# Shaping a minibinder for a Rhizophagus irregularis MIR domain protein

The target is a MIR domain-containing protein from Rhizophagus irregularis.

Target sequence: MFYFLLKKNEYQTKPIVYGSKIALVHVSTRKYLSTKRIKYDLGPNNQQYMVICNRQEIDLENDVWIVIRASGTRVIAGSPVPISAIIGFRHQATEYNLHSHEICDIKVTPISRQQQVSLYDNTSNNINIDDDWLIRRYNSNITTYDDTGYLRNGDIISLFHIRTNRPALCSHTILLGDESQEVFCHHGDESERNNKWRIELID

Starting binder: SELKEKMEKLLSEYANGEIDSEYGPYQLLVEARETDDPDDKRATEILKDFFSEAGKIDDKEERRALARETAEKIRQ

Predicted starting complex, target first:
């Protein structure tokens, strides 16, 4: 019993650092942030992979993200991430960054016609400001350990897109004709369940 | 039916390089949520399998080849 409690606390308190491999789990539906590498049709020279929530079982091929620095900043790899940081997420398999952009007539999600979230081409030297996300922790589990002010494995968070005036990363239960759910940015109430994500270390 | 034919046509256009994105074919899955036609349902399942497999492939030529195989399966 005591051994299990110590192990549980150890995993739940492990810090998220720059360079961490993580997954993002949509709290309301328990599905993983993912992609099927389908390009939004944004014109001949503007193709970006659609981001979705896919399945409740992790797909190590498409559900692994690397925590990276915000545009215009410098970080030391392995440094802990503050709970109110601005950071980015690089999709491990494609090396493109989690991205969003202004909504307009053709730049909408398929069903709810909300602000698109996509994977955008990132050369390691060219982190776009549209790839910057503000973290806010809403993890009630933090009441079980000392809070050091840093993001940790298992934290419940919201992610706000900086460039487009801080709409939150969201998903919902309506399916895209397969098991996938739309992922979009939406200005909503902080109490909304659909803008909460659990960040989990992958190792 | 018309939905099955659209699926085959758009997927073939992608496979042949006439369109550059699978987004059009993918949007037909959204339309298919409302059909009860057995031929359309069969084609829908085949198309779902395509996107599940294609989602693991980066190489554009491999994705187009898979799309061609898929269009042939839908045609029967």
């Amino acid at each position: 019993m005591f051994y299990f409690l110590l192990k549980k606390n150890e995993y739940q308190t492990k810090p998220i650092v720059y360079g961490s491999k993580i997954a993002l789990v949509h709290v309301s539906t328990r599905k993983y942030l993912s992609t099927k590498r389908i390009k939004y049709d944004l014109g001949p020279n503007n193709q970006q992979y659609m981001v979705i929530c896919n399945r409740q079982e992790i797909d190590l091929e498409n559900d692994v993200w690397i925590v990276i620095r915000a545009s215009g900043t410098r970080v030391i790899a392995g440094s802990p991430v503050p709970i109110s940081a601005i950071i980015g997420f690089r999709h491990q398999a494609t090396e493109y960054n989690l991205h969003s952009h202004e909504i307009c007539d053709i730049k909408v999600t398929p069903i709810s016609r909300q602000q698109q979230v996509s994977l955008y081409d990132n050369t390691s030297n060219n982190i776009n400001i549209d790839d910057d996300w503000l973290i806010r922790r809403y993890n009630s589990n933090i009441t079980t350990y000392d809070d050091t002010g840093y993001l940790r494995n298992g934290d419940i968070i919201s992610l706000f897109h900086i460039r487009t005036n801080r709409p939150a990363l969201c998903s919902h239960t309506i399916l895209l004709g397969d098991e996938s759910q739309e992922v979009f940015c939406h200005h909503g109430d902080e109490s909304e369940r659909n803008n909460k994500w659990r960040i989990e270390l992958i190792d | 039916s018309e939905l099955k034919e659209k699926m085959e046509k758009l997927l073939s256009e992608y496979a042949n390089g006439e369109i550059d994105s699978e987004y059009g074919p993918y949007q037909l899955l959204v339309e298919a949520r409302e059909t009860d036609d057995p031929d359309d349902k069969r084609a829908t399942e085949i198309l779902k399998d395509f996107f599940s497999e294609a989602g693991k492939i980066d190489d554009k030529e491999e994705r187009r080849a898979l799309a061609r195989e898929t269009a042939e399966k839908i045609r029967q």

Every structure here comes from a model, and every effect on binding is predicted from those structures rather than measured.

## Around target R37 and I38

Would D58E tighten or loosen the grip on the target? The prediction is a much looser grip. In the parent, our best design so far, D58 sits in a binder loop and forms a salt bridge with target R37. Glutamate keeps the charge but reaches one carbon farther, and the variant finds no dependable binding position. The shorter reach may matter, though the contacts alone don't explain so large a loss.

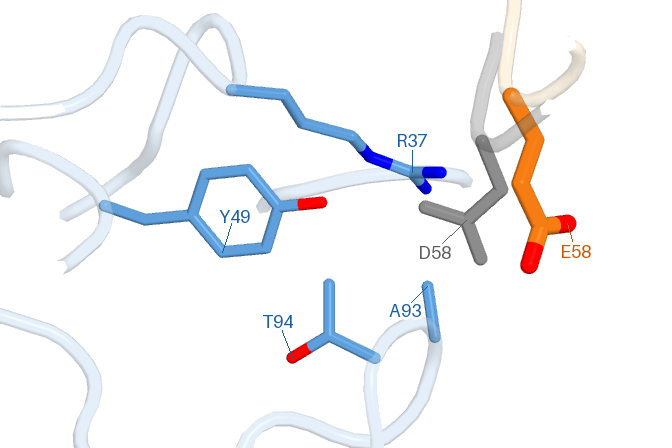
D58E near target R37, Y49, A93 and T94, with the old side chain in gray, the new one in orange and the target's residues in blue. The close-ups each come from a single predicted structure, whose polar contacts are dashed; the text goes by what most predictions agree on, which may be fewer bonds.

What does F51D/K56D do to binding? It severely impairs predicted binding. Both positions lie on the binder's third helix, where F51 rests against target I38 and K56 just grazes target R37, E61 and N62. With two aspartates, the model cannot place the binder reliably. Trading a greasy ring for a charge beside isoleucine could be costly, as could bringing an acid near target E61, but this step cannot separate the two.

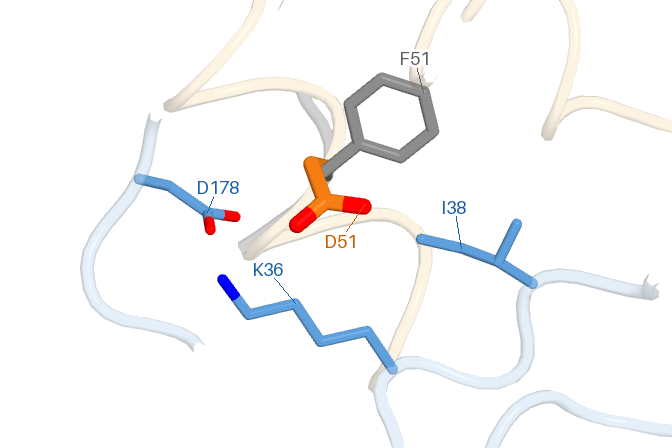
F51D overlaid on the parent's pose, with target K36, I38 and D178.

## The target's L175–D178 loop and R37

Would you expect V30M/R63F to loosen this binder's hold? Yes, the computed hold is far weaker. V30, on the binder's second helix, nestles against target I111 and L176. R63, on the fourth, lies along target R37 and hydrogen-bonds to its backbone. Methionine needs more room than valine, and phenylalanine's ring cannot donate that bond. Either could be why no convincing complex emerges.

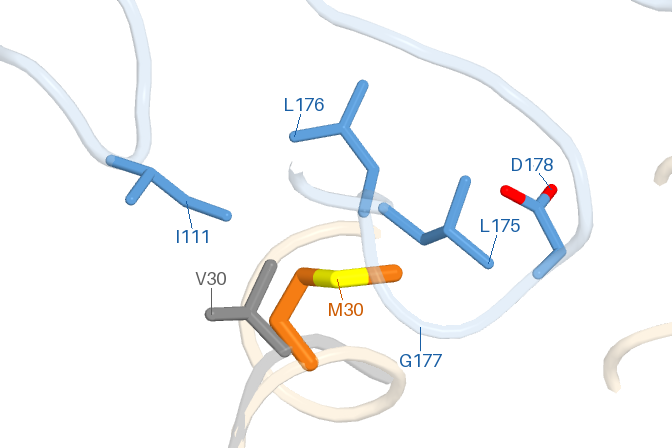
V30M overlaid on the parent's pose, with target I111, L175, L176 and G177.

Is the grip tighter or looser with R33I/K48P? Much looser, the model predicts, and the binder's placement becomes uncertain. In the parent, R33 on the second helix hydrogen-bonds to the backbone of target L175 and touches G177. K48 on the third bonds to the backbone of target G177 and leans on D178. Neither new side chain can donate a hydrogen bond, and proline may also distort the helix.

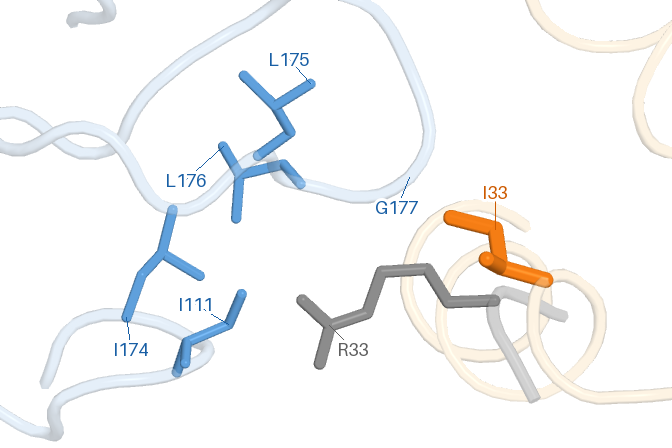
R33I overlaid on the parent's pose, with target I111, L175, L176 and G177.

How does K48E/R63Y affect binding? Predicted binding drops sharply, leaving no trustworthy pose to inspect. Glutamate cannot copy the hydrogen bond from binder K48 to target G177, and it would bring negative charge toward target D178. Tyrosine is a stiff substitute for the flexible arginine that reaches target R37. Either replacement, or both, may be responsible.

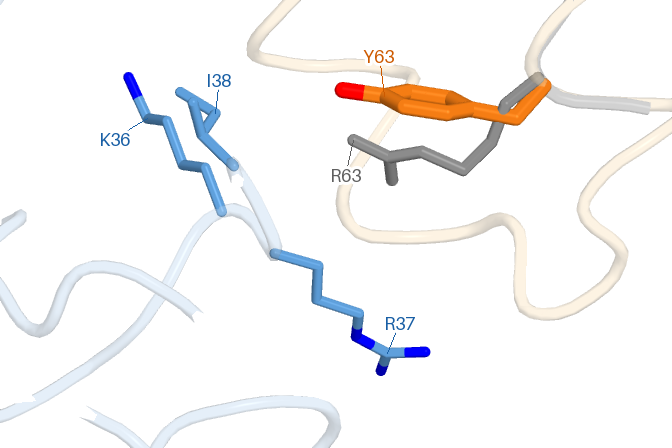
R63Y overlaid on the parent's pose, with target K36, R37 and I38.

Should R63Q alone loosen the hold? Yes, the modelled hold is weaker. Glutamine makes no lasting contact with the target, so the packing and backbone bond at target R37 are gone. The interface shifts elsewhere too: binder S21 and E22 pick up contacts, while Y23, L29 and R33 each lose one. Glutamine can donate hydrogen bonds, so this site seems to need arginine's length or charge as well.

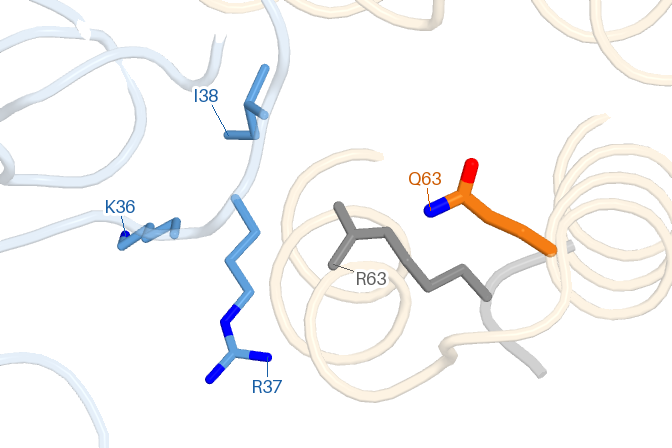
R63Q beside target K36, R37 and I38.

## The tyrosines of the binder's second helix

Would Y26N/G55A tighten the grip or loosen it? It is predicted to loosen it greatly, and the binder has no well-defined place on the target. Binder Y26 lies against target I38, M50, L176 and D178 and hydrogen-bonds to D178, a spread that little asparagine is unlikely to cover. Binder G55, on the third helix, hydrogen-bonds through its backbone to target R37 and N62, where even an added methyl group might intrude.

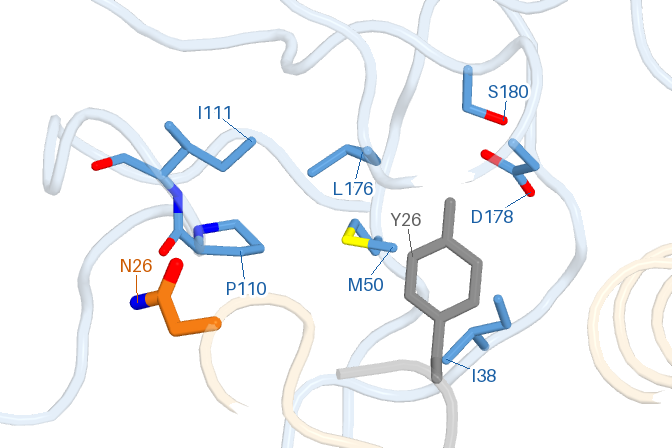
Y26N overlaid on the parent's pose, with target I38, M50, L176 and D178.

What happens to binding with Y23D/K48W? It is expected to suffer badly. The ring of binder Y23 covers target I38, Y40 and P110, a largely nonpolar patch that should suit aspartate poorly. Tryptophan, meanwhile, puts a bulky ring where slender K48 reaches the target's G177 backbone. The model settles on no clear arrangement, and the two effects cannot be untangled.

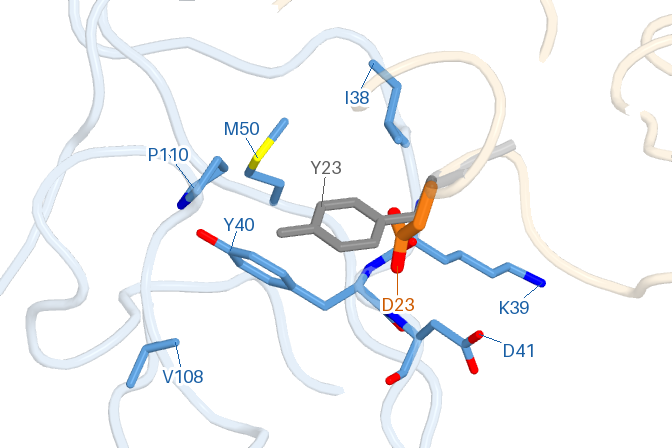
Y23D overlaid on the parent's pose, with target I38, Y40, M50 and P110.

## The third helix and target K36

Would you expect F50Y/S52N to loosen the hold? No, the predicted hold tightens. Neither binder position touches the target consistently in the parent, and Y50 still doesn't. N52, however, hydrogen-bonds to target K36, plausibly because asparagine extends farther than serine. Binder R63 adds a bond to the K36 backbone, while Y23 loses touch with target I38. The contacts point toward N52, but Y50 may contribute. Both replacements pass into the new parent.

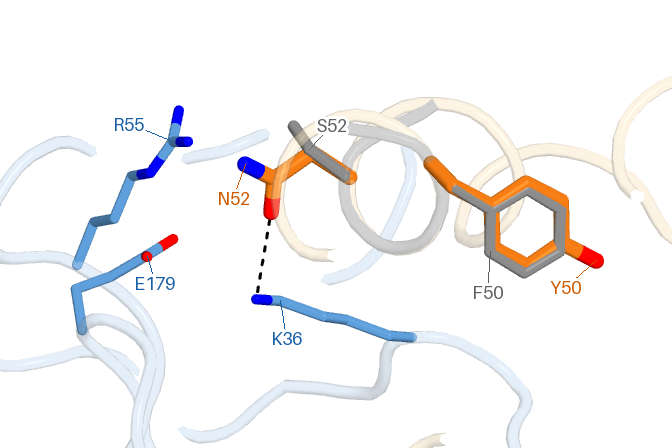
S52N and F50Y with target K36, R55 and E179.

Does N52L make the grip tighter or looser? Looser, by the model's estimate. Leucine is close to asparagine in size but has no polar group, so the hydrogen bond to target K36 disappears and no stable contact takes its place. That suggests the amide does useful work, and N52 stays.

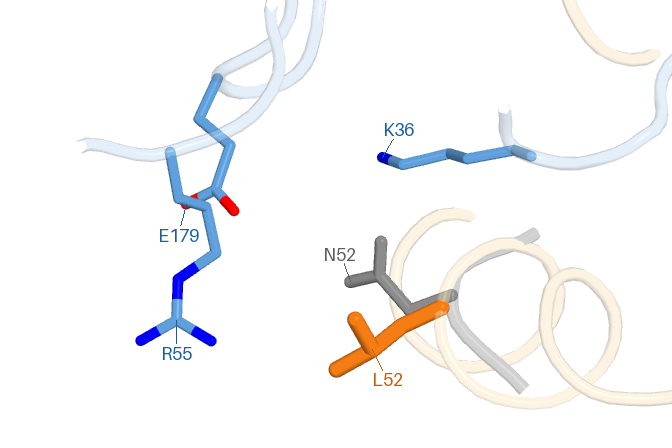
N52L near target K36, R55 and E179.

## Around target G177 and D178

What does V30D do to binding? It enhances predicted binding. Binder V30 sits against target I111 and L176, whereas aspartate hydrogen-bonds to the backbone of target G177. Binder Y26 leaves target L176 and gains a bond to S180, binder S21 meets target D41, and binder K48 slips off target D178. What looks like a hydrophobic site apparently has more to offer through its backbone, a likely partner for a short acid. D30 joins the parent.

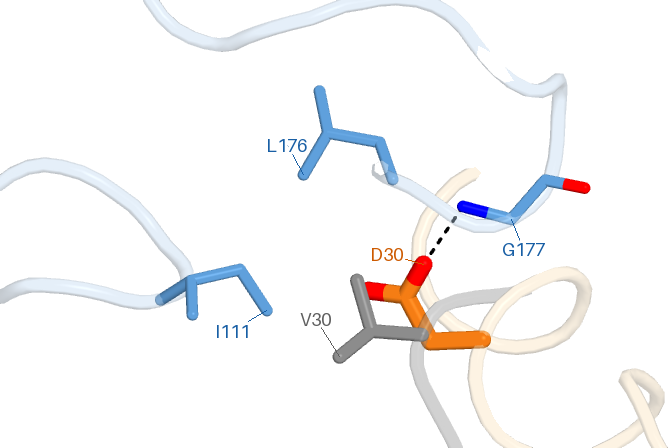
V30D beside target I111, L176 and G177.

Would D30V/R63E weaken the hold? Yes, and by a wide margin in the prediction. Valine gives up the bond to target G177 and returns to I111 and L176, undoing the previous gain. Glutamate loses the bonds from binder R63 to the backbone of target K36 and R37. Its charge might seem ideal for those basic residues, yet it forms no persistent contact. Binder D20 also loses a salt bridge to target K39. Given the earlier steps, both replacements probably cost something.

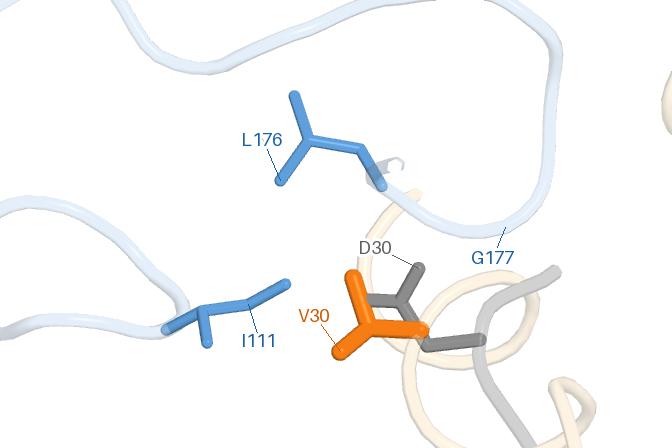
D30V beside target I111, L176 and G177.

Would K48E/F51Q tighten or loosen the grip? The modelled grip is far looser, with no reliable docking position. In this parent, binder K48 only brushes target G177 and D178, though glutamate there could still repel D178. Binder F51 still presses on target I38, and glutamine offers less nonpolar surface. This echoes F51D/K56D, but again the ring is not tested alone.

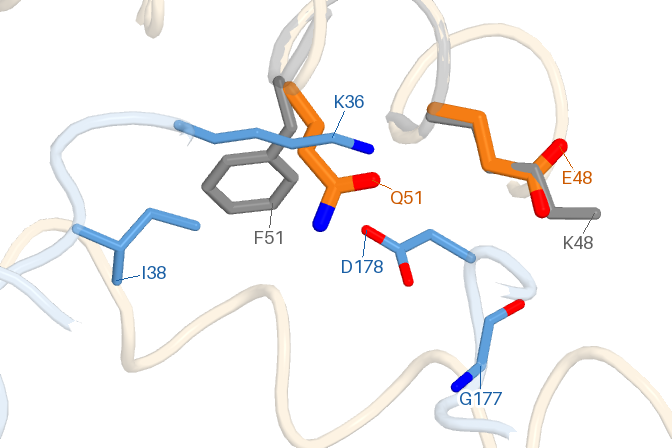
F51Q and K48E overlaid on the parent's pose, with target K36, I38, G177 and D178.

How does binding respond to R33M? The model predicts that it weakens. Binder R33 now hydrogen-bonds to the backbone of target L175 and L176 while lying against L175 and G177. Methionine keeps only the G177 contact. Binder Y26 and K48 regain some packing, and S21 loses target D41. A long side chain seems insufficient without arginine's hydrogen-bonding tip.

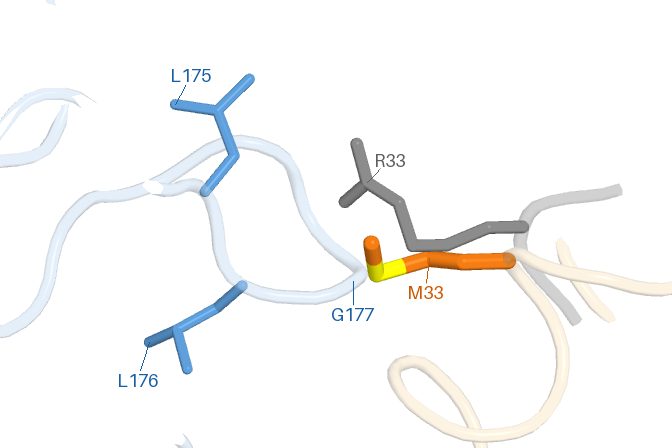
R33M beside target L175, L176 and G177.

Would you expect Y26A to loosen the hold? Yes, the computed loss is large, and the binder can no longer be positioned with any certainty. Alanine removes both the ring that contacts target I38, M50 and D178 and the hydroxyl available to bond with D178 and S180. This single replacement shows that the model depends on Y26, though not whether ring or hydroxyl matters more.

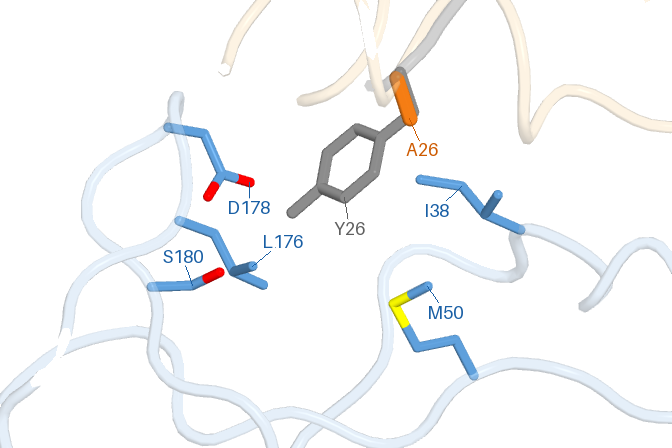
Y26A overlaid on the parent's pose, with target I38, M50, D178 and S180.

## What this target wants

The best design carries V30D/F50Y/S52N. It is predicted to bind far better than the starting binder, and its interface is modelled with confidence.

Final binder: SELKEKMEKLLSEYANGEIDSEYGPYQLLDEARETDDPDDKRATEILKDYFNEAGKIDDKEERRALARETAEKIRQ

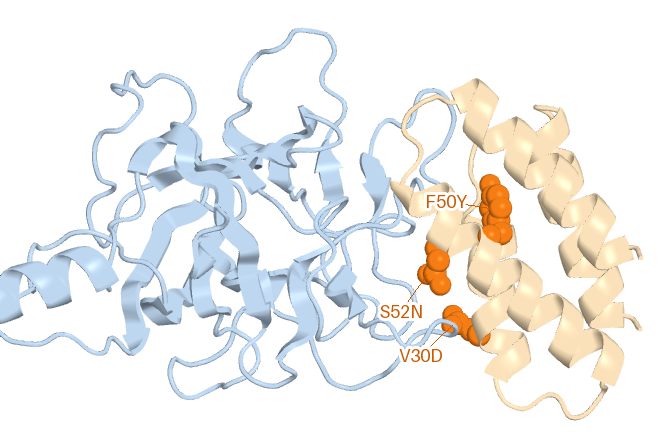
The final complex, with the target in pale blue, the binder in pale orange and side chains that differ from the start as orange spheres.

The predictions favor aromatic packing surrounded by hydrogen bonds, many of them to the backbone of the target's loops. Binder position 26 wants tyrosine, spanning target I38, M50, D178 and S180. Arginines at binder positions 33 and 63 reach the backbone of target L175 and L176, and of K36 and R37, respectively. Aspartate at binder position 30 engages target G177, and asparagine at 52 engages target K36.

The models also favor keeping binder Y23, K48, F51 and G55, although these change only in pairs, so their individual worth is uncertain. Binder D58 is preferred over glutamate, even though its salt bridge is not among the final contacts.

The changes to avoid, on these predictions, are shrinking binder Y26, swapping hydrogen-bonding side chains for greasy ones at 30, 33 or 52, and replacing R63 on the assumption that a basic patch of the target must want an acid.